Engineer: A tryptophan set in a helix is the most distinctive residue of this site on superoxide dismutase. Our binder is a nanobody, numbered sequentially along its chain.

The target is: MLLDRRAMLILTGAAATATVMSGRAFAAAPFEQPRLPYDEDALAPTISARTVRLHYGKHHKGYFEKLNQLVDNTPYAALSLEEVIRKAKNDGDQAIFNNAGQAWNHNFYWQQFKAGPAGPQGALLQAIERDFGGLDGLKDKMVAESEKVFGTGWVWLVRDGEKLAILSLQDAGNPIGERKTPVVGIDVWEHAYYLDYENRRSDHVRATLSDRVNWQFASEQFSA

The starting binder is: QVQLVESGGGLVQPGGSLRLSCAASGFAFSTYYMNWVRQPPGKGLEWVSDISSFEGPATYADSVEGRFTIIRDNDKKMVYLQMTSLKTEDTAVYYCARGSRFTRPGGRLAGLDYEGQGTQVTVSS

The predicted pose of the binder on its target:
Amino acid sequence: MLLDRRAMLILTGAAATATVMSGRAFAAAPFEQPRLPYDEDALAPTISARTVRLHYGKHHKGYFEKLNQLVDNTPYAALSLEEVIRKAKNDGDQAIFNNAGQAWNHNFYWQQFKAGPAGPQGALLQAIERDFGGLDGLKDKMVAESEKVFGTGWVWLVRDGEKLAILSLQDAGNPIGERKTPVVGIDVWEHAYYLDYENRRSDHVRATLSDRVNWQFASEQFSA
Amino acid sequence: QVQLVESGGGLVQPGGSLRLSCAASGFAFSTYYMNWVRQPPGKGLEWVSDISSFEGPATYADSVEGRFTIIRDNDKKMVYLQMTSLKTEDTAVYYCARGSRFTRPGGRLAGLDYEGQGTQVTVSS
């Protein structure tokens, strides 16, 4: 029943009255960076092992460390990462939004890749054909939109209702903050590509879309 | 639409065993933590266990650790709770709940989605 979801949301905060429920499994814990789902060299040559090691091991890790510092002793500590993103955006808390957004963005980023994927199929393929004229049209548009990101940010393929859309978002911007369903996300901060592509952001975006995006994963996100 | 359908509950004696099942549909199952939570008679919800397909071992509430095992099958989109050495205080309605994507939240009940009717487990002599 829908009312059961709302009852669930009132039970956090670790106060003695809030814990009258008997489940004392954990104190509030920091958000944990997920493990990389493959070896550091699995995305080479499109994304080099050196880039992955620094991007995951330094940048992504750093966002989690800073996020955990920022949320300590705040109401955010009792929320999921996606709830933190939405609340921080609504509250205008840019520091929390930036670090939670980047933590989440890189969670998605690493999960969406694997070697040699088949192309999109099923409902996602139909949506790509309808909205972009096919996969090459989608790639062209993603590359073009990535160049509109001034400085740092992300280009996202999202589902908005039944349609696909591309979002060019600054800094830590993401579909969760925009309340849209993520399908593919490409990091266009220089830390994502400079060791491999120097100033050639468009080559980074096109190569990643062509060679490393797991379109089965993307199809699962689209159907979600 | 997210759907979670629990089954496998029943009446057992203290010390007995049960296996609960949860069939999931309508979301990208493999990217979410999946959870069991329970509601004892006249009490609020208690978190029981979680599991992911992308990170680390499953975790458990202290009250059930060593007695319960959470298992997931991504191909069948199923979650199970194997319960052993059941005690009367395990009596509750058990719910399968979809958690957050990729990362455990700071609070164990944070952001849980559950829409099923649950499955009743009654442990009595």

Analyst: Every structure and binding outcome here is a computed prediction, and none is measured.

Engineer: Take the binder changes S100->Y, G106->I and A110->I. S100 grazes target S80, G106 grazes target A28, A29 and A77, and A110 rests on target L79.

Analyst: This mutant ranks far lower than the start and has no reliable pose. Three small residues grow at once, so crowding is plausible.

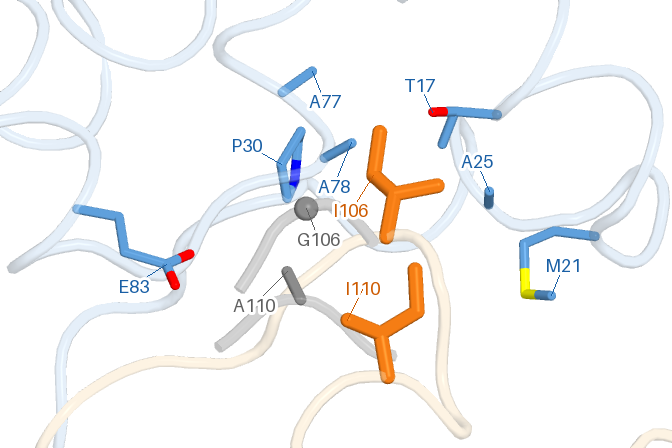
Binder G106->I and A110->I with target P30, A77 and A78, showing old side chains in gray, new ones in orange and target residues in blue. These views use one predicted model apiece and draw its polar contacts as dashes; a bond that most other predictions lack is treated as absent in the text.

Engineer: What about F102->W with P105->R? F102 lies against target N107, F108 and Q111, and P105 against target S80.

Analyst: The pair is predicted to bind far worse. Its placement is uncertain, so contacts cannot say which change is responsible.

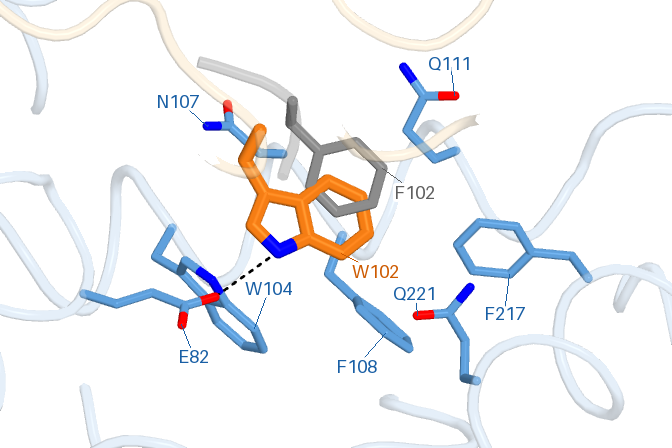
Binder F102->W with target W104, N107, F108 and Q111.

Engineer: And T103->F with L109->K? T103 contacts target F31 and F64 and hydrogen-bonds to target N107. L109 has no consistent partner.

Analyst: That scores far below the start, without a settled pose. Phenylalanine lacks threonine's hydroxyl and may not fit, though the lysine could also contribute.

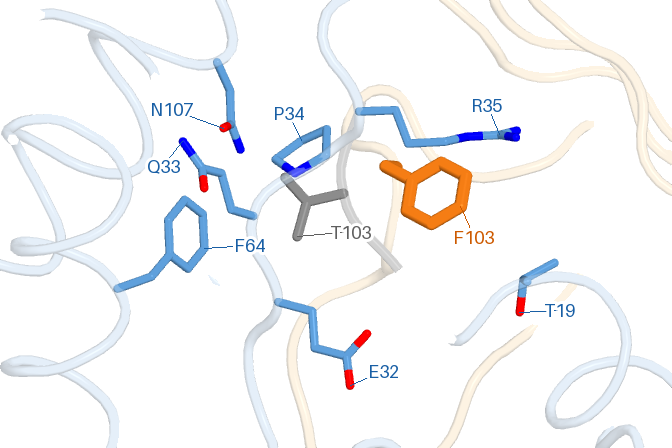
Binder T103->F with target P34, F64 and N107.

Engineer: Consider R101->M, P105->R and A110->L. R101 forms a salt bridge with target E82, while P105 and A110 touch target S80 and L79 respectively.

Analyst: This ranks higher and becomes the best design so far. The pose shifts. M101 makes a backbone hydrogen bond to target E82 and leans on target W104 and F108. R105 hydrogen-bonds to the backbone of target A29, A77 and L79 and lies against target F31. L110 meets target A78.

Elsewhere, binder S100 bonds to target L81's backbone, and binder R104 gains packing and a backbone bond with target E32, though binder T103 loses target F64. Methionine probably suits the aromatic surface, and arginine the backbone carbonyls, but no change earns the credit alone.

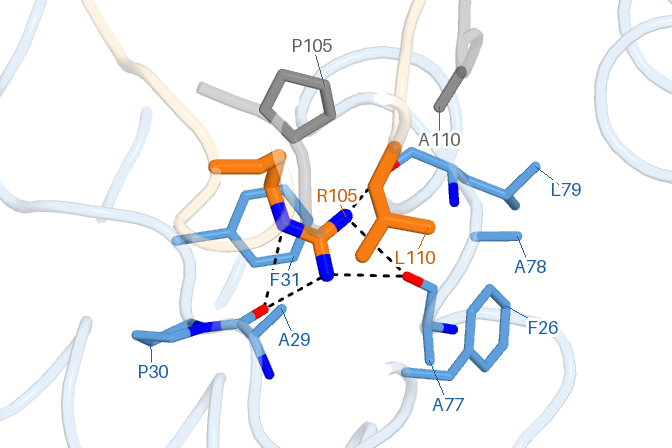
Binder P105->R and A110->L with target A29, F31, A77, A78 and L79.

Engineer: Keeping those three, what do E55->Q and G107->I do? E55 now rests on target R35, and G107 brushes target A29.

Analyst: They are expected to hurt badly, and no dependable pose emerges. Removing a negative charge beside arginine could cost attraction, and isoleucine could strain the loop.

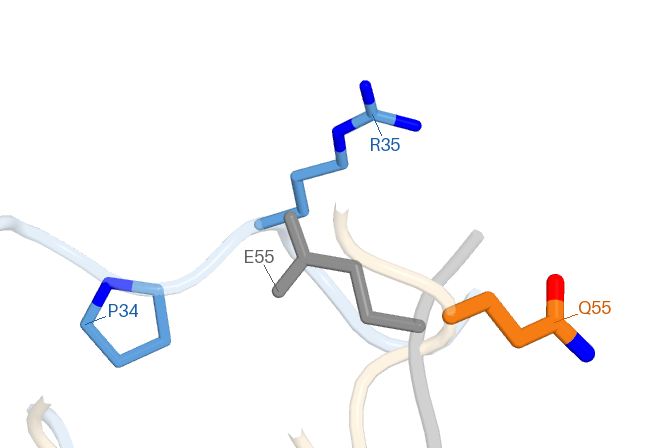
Binder E55->Q with target P34 and R35.

Engineer: How about S30->T and F102->E? S30 skims target E220, and F102 now contacts target N107, Q111 and F217.

Analyst: The mutant scores far below the best design so far and cannot be placed confidently. Burying a charge where a ring sat is a likely cost.

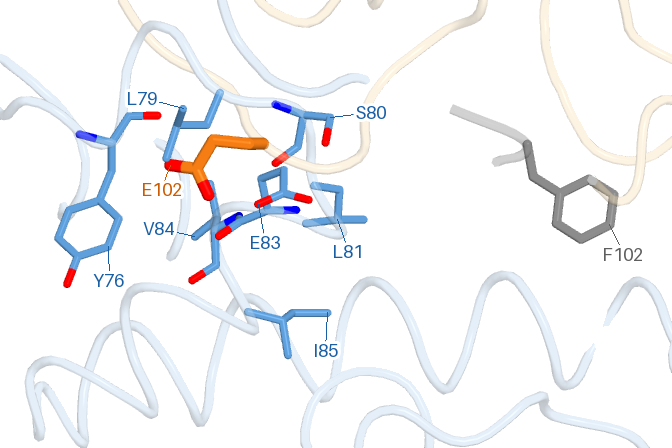
Binder F102->E, overlaid on the earlier design's pose, with target L79, S80 and L81.

Engineer: Suppose we combine S52->G, F102->W and D113->E. Only F102 has steady partners, again target N107, Q111 and F217.

Analyst: Predicted binding is far worse. With no trustworthy pose, the contacts offer no explanation.

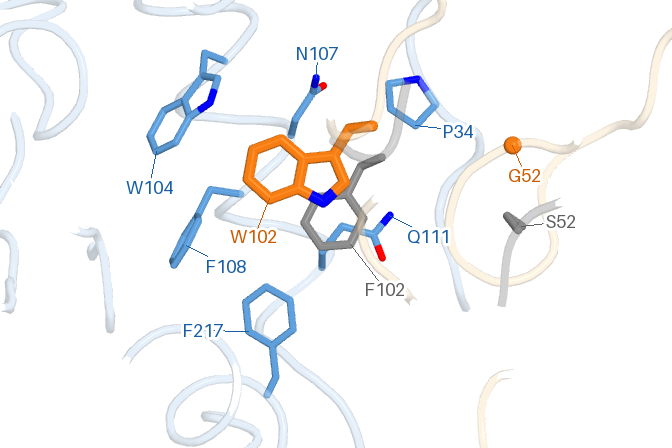
Binder F102->W and S52->G with target P34, W104, F108 and F217.

Engineer: What of S100->R, L112->D and D113->H? S100 bonds to target L81's backbone, and the others make no lasting contact.

Analyst: Together they rank far lower, with the pose unresolved. Arginine may be too long for serine's place, though all three changes alter the loop's chemistry.

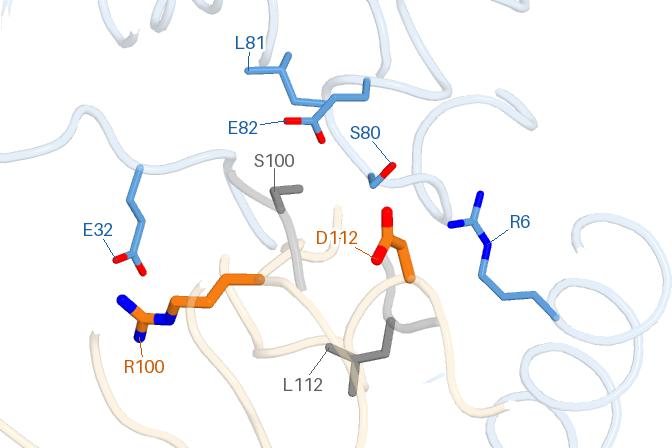
Binder S100->R and L112->D, overlaid on the earlier design's pose, with target S80, L81 and E82.

Engineer: And G56->E with F102->W? G56 has no regular partner, while F102 sits against target N107, Q111 and F217.

Analyst: This mutant is predicted to bind far better, and both changes carry forward. E56 lies against target R35, forming a salt bridge and a hydrogen bond to its backbone. W102 keeps the old partners and adds target W104 and F108. Binder E55 also reaches target P37, binder S100 bonds to target E82, and binder T103 regains target F64.

Charge pairing and a broader ring plausibly work together. However, W102 also appears in two far poorer mutants, so any benefit seems to depend on the accompanying changes.

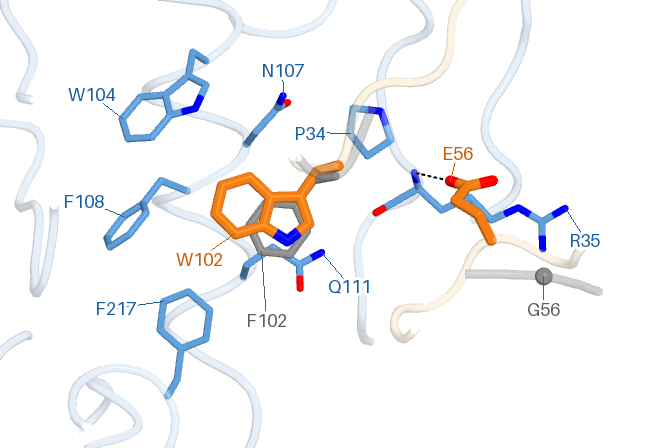
Binder F102->W and G56->E with target R35, W104, F108 and F217.

Engineer: From there, take E55->G, E56->G and G106->S. E55 touches target P37, E56 pairs with target R35, and G106 shares a backbone hydrogen bond with target P30.

Analyst: It ranks far lower than the best design so far and lacks a convincing pose. Losing both acidic side chains near target R35 probably matters, and serine may disturb the turn.

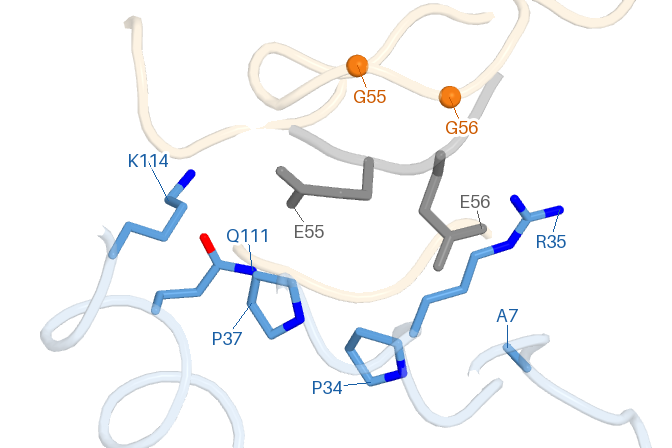
Binder E55->G and E56->G, overlaid on the earlier design's pose, with target P34, R35 and P37.

Engineer: What happens with A28->S, E56->Y and R104->H? Binder A28 grazes target Q221 and A224, E56 holds target R35, and R104 runs along target E32, bonded backbone to backbone.

Analyst: These are expected to hurt greatly, and the placement is unclear. Tyrosine cannot replace the salt bridge, which may be part of the reason.

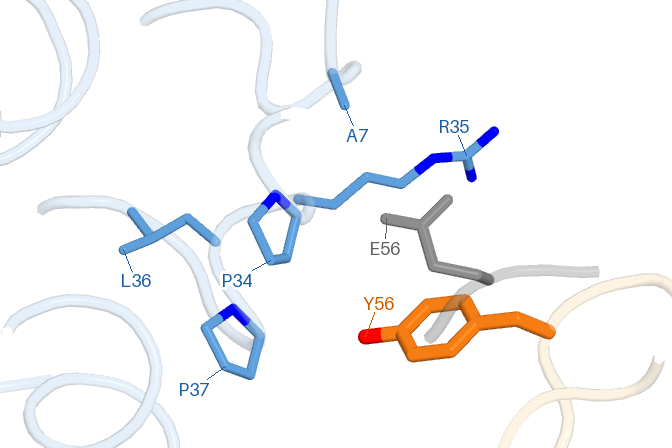
Binder E56->Y, overlaid on the earlier design's pose, with target R35, L36 and P37.

Engineer: Consider S30->E, S100->L and M101->Y. S30 brushes target E220, S100 bonds to target L81 and E82, and M101 contacts target W104 and E82, with a backbone bond to the latter.

Analyst: This scores far below the best design so far, with no firm pose. Leucine removes a bonding hydroxyl, tyrosine adds bulk, and glutamate may repel target E220. Any could contribute.

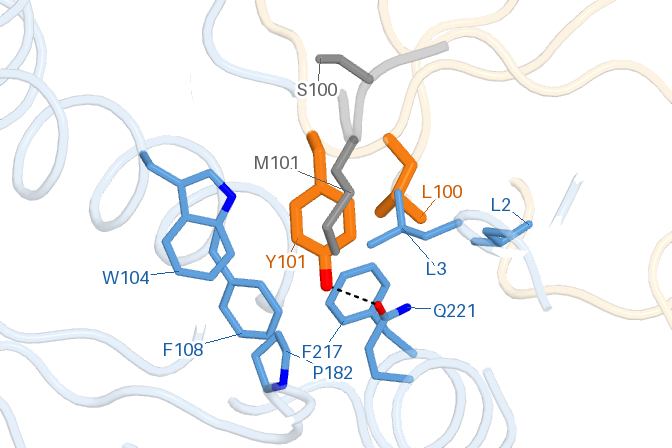
Binder M101->Y and S100->L with target W104, F108 and F217.

Engineer: How do S30->G and R105->Y fare? S30 skims target E220. R105 bonds to the backbone of target A29, A77 and L79 and rests on target F31.

Analyst: They rank far lower and leave the pose in doubt. Tyrosine's hydroxyl probably cannot stand in for arginine's spread of hydrogen-bond donors.

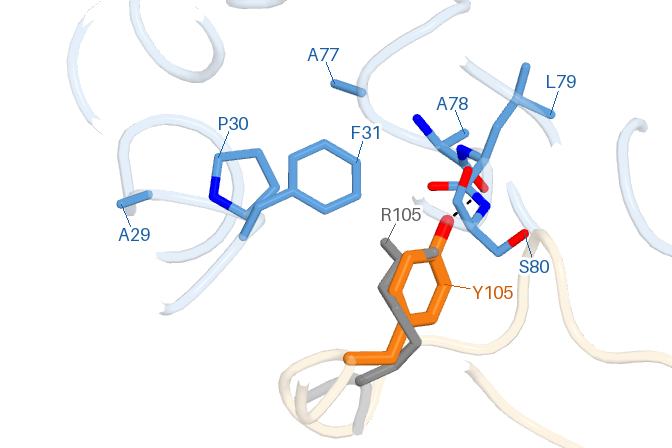
Binder R105->Y with target A29, F31, A77 and L79.

Engineer: And R105->F with G106->V? R105 has those same partners, and G106 bonds to target P30's backbone.

Analyst: The mutant is predicted to bind far worse, with no credible placement. Phenylalanine's side chain donates no hydrogen bonds, and valine may resist a backbone shape that glycine allows.

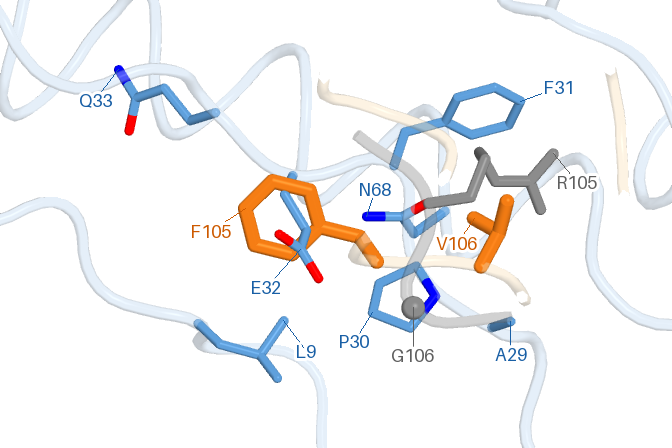
Binder R105->F and G106->V, overlaid on the earlier design's pose, with target A29, P30 and F31.

Engineer: What about A28->Y with R105->Y? Binder A28 lightly touches target Q221 and A224, while R105 engages target A29, F31, A77 and L79.

Analyst: That scores far below the best design so far, and its pose is unreliable. Losing arginine is the common thread with the previous two mutants, which suggests a cause without isolating it.

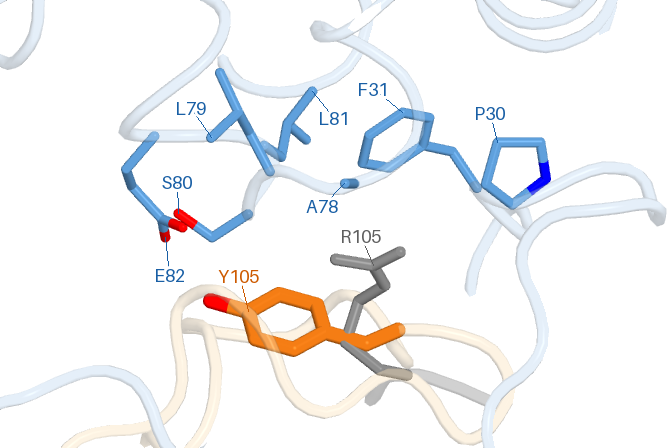
Binder R105->Y with target P30, F31, A78 and L79.

Engineer: Which design is best overall?

Analyst: The one carrying G56->E, R101->M, F102->W, P105->R and A110->L. It is predicted to bind far better than the start, with a confidently modelled interface.

Its sequence is: QVQLVESGGGLVQPGGSLRLSCAASGFAFSTYYMNWVRQPPGKGLEWVSDISSFEEPATYADSVEGRFTIIRDNDKKMVYLQMTSLKTEDTAVYYCARGSMWTRRGGRLLGLDYEGQGTQVTVSS

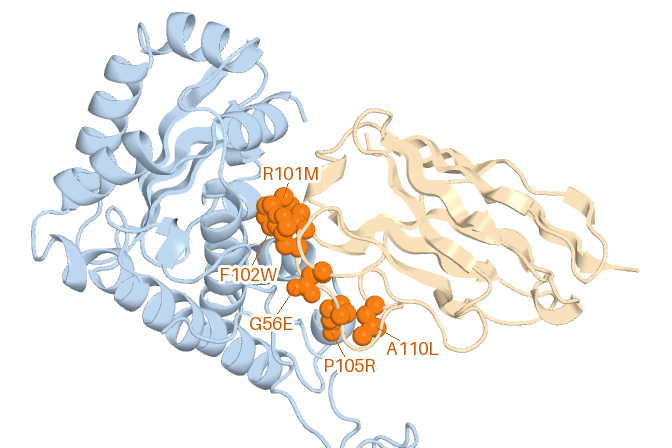
The whole final complex, with the target pale blue, the binder pale orange and side chains that differ from the start as orange spheres.

Engineer: So what does this target want from a binder?

Analyst: The predictions favor an interface carried mainly by binder positions 100 to 106. A flexible nonpolar side chain at 101 and a broad aromatic at 102 cover the patch around target W104, F108 and F217. Small hydroxyl residues suit 100, beside target L81 and E82, and 103, beside target F31, F64 and N107. Arginine at 105 supplies donors to the target backbone, while binder R104 and G106 pair their backbones with target E32 and P30.

Around that core, the models favor an acid at binder 56 facing target R35. Binder R108 forms a salt bridge with target E32, and binder G111 a backbone bond with target A78, although binder D113 remains near the like charge of target E83.

Because every mutant combines changes, the cautions are inferences. The predictions argue against bulk at binder 100, 103, 106 and 107, an acid at 102, aromatics at 105, and stripping the acids from 55 and 56.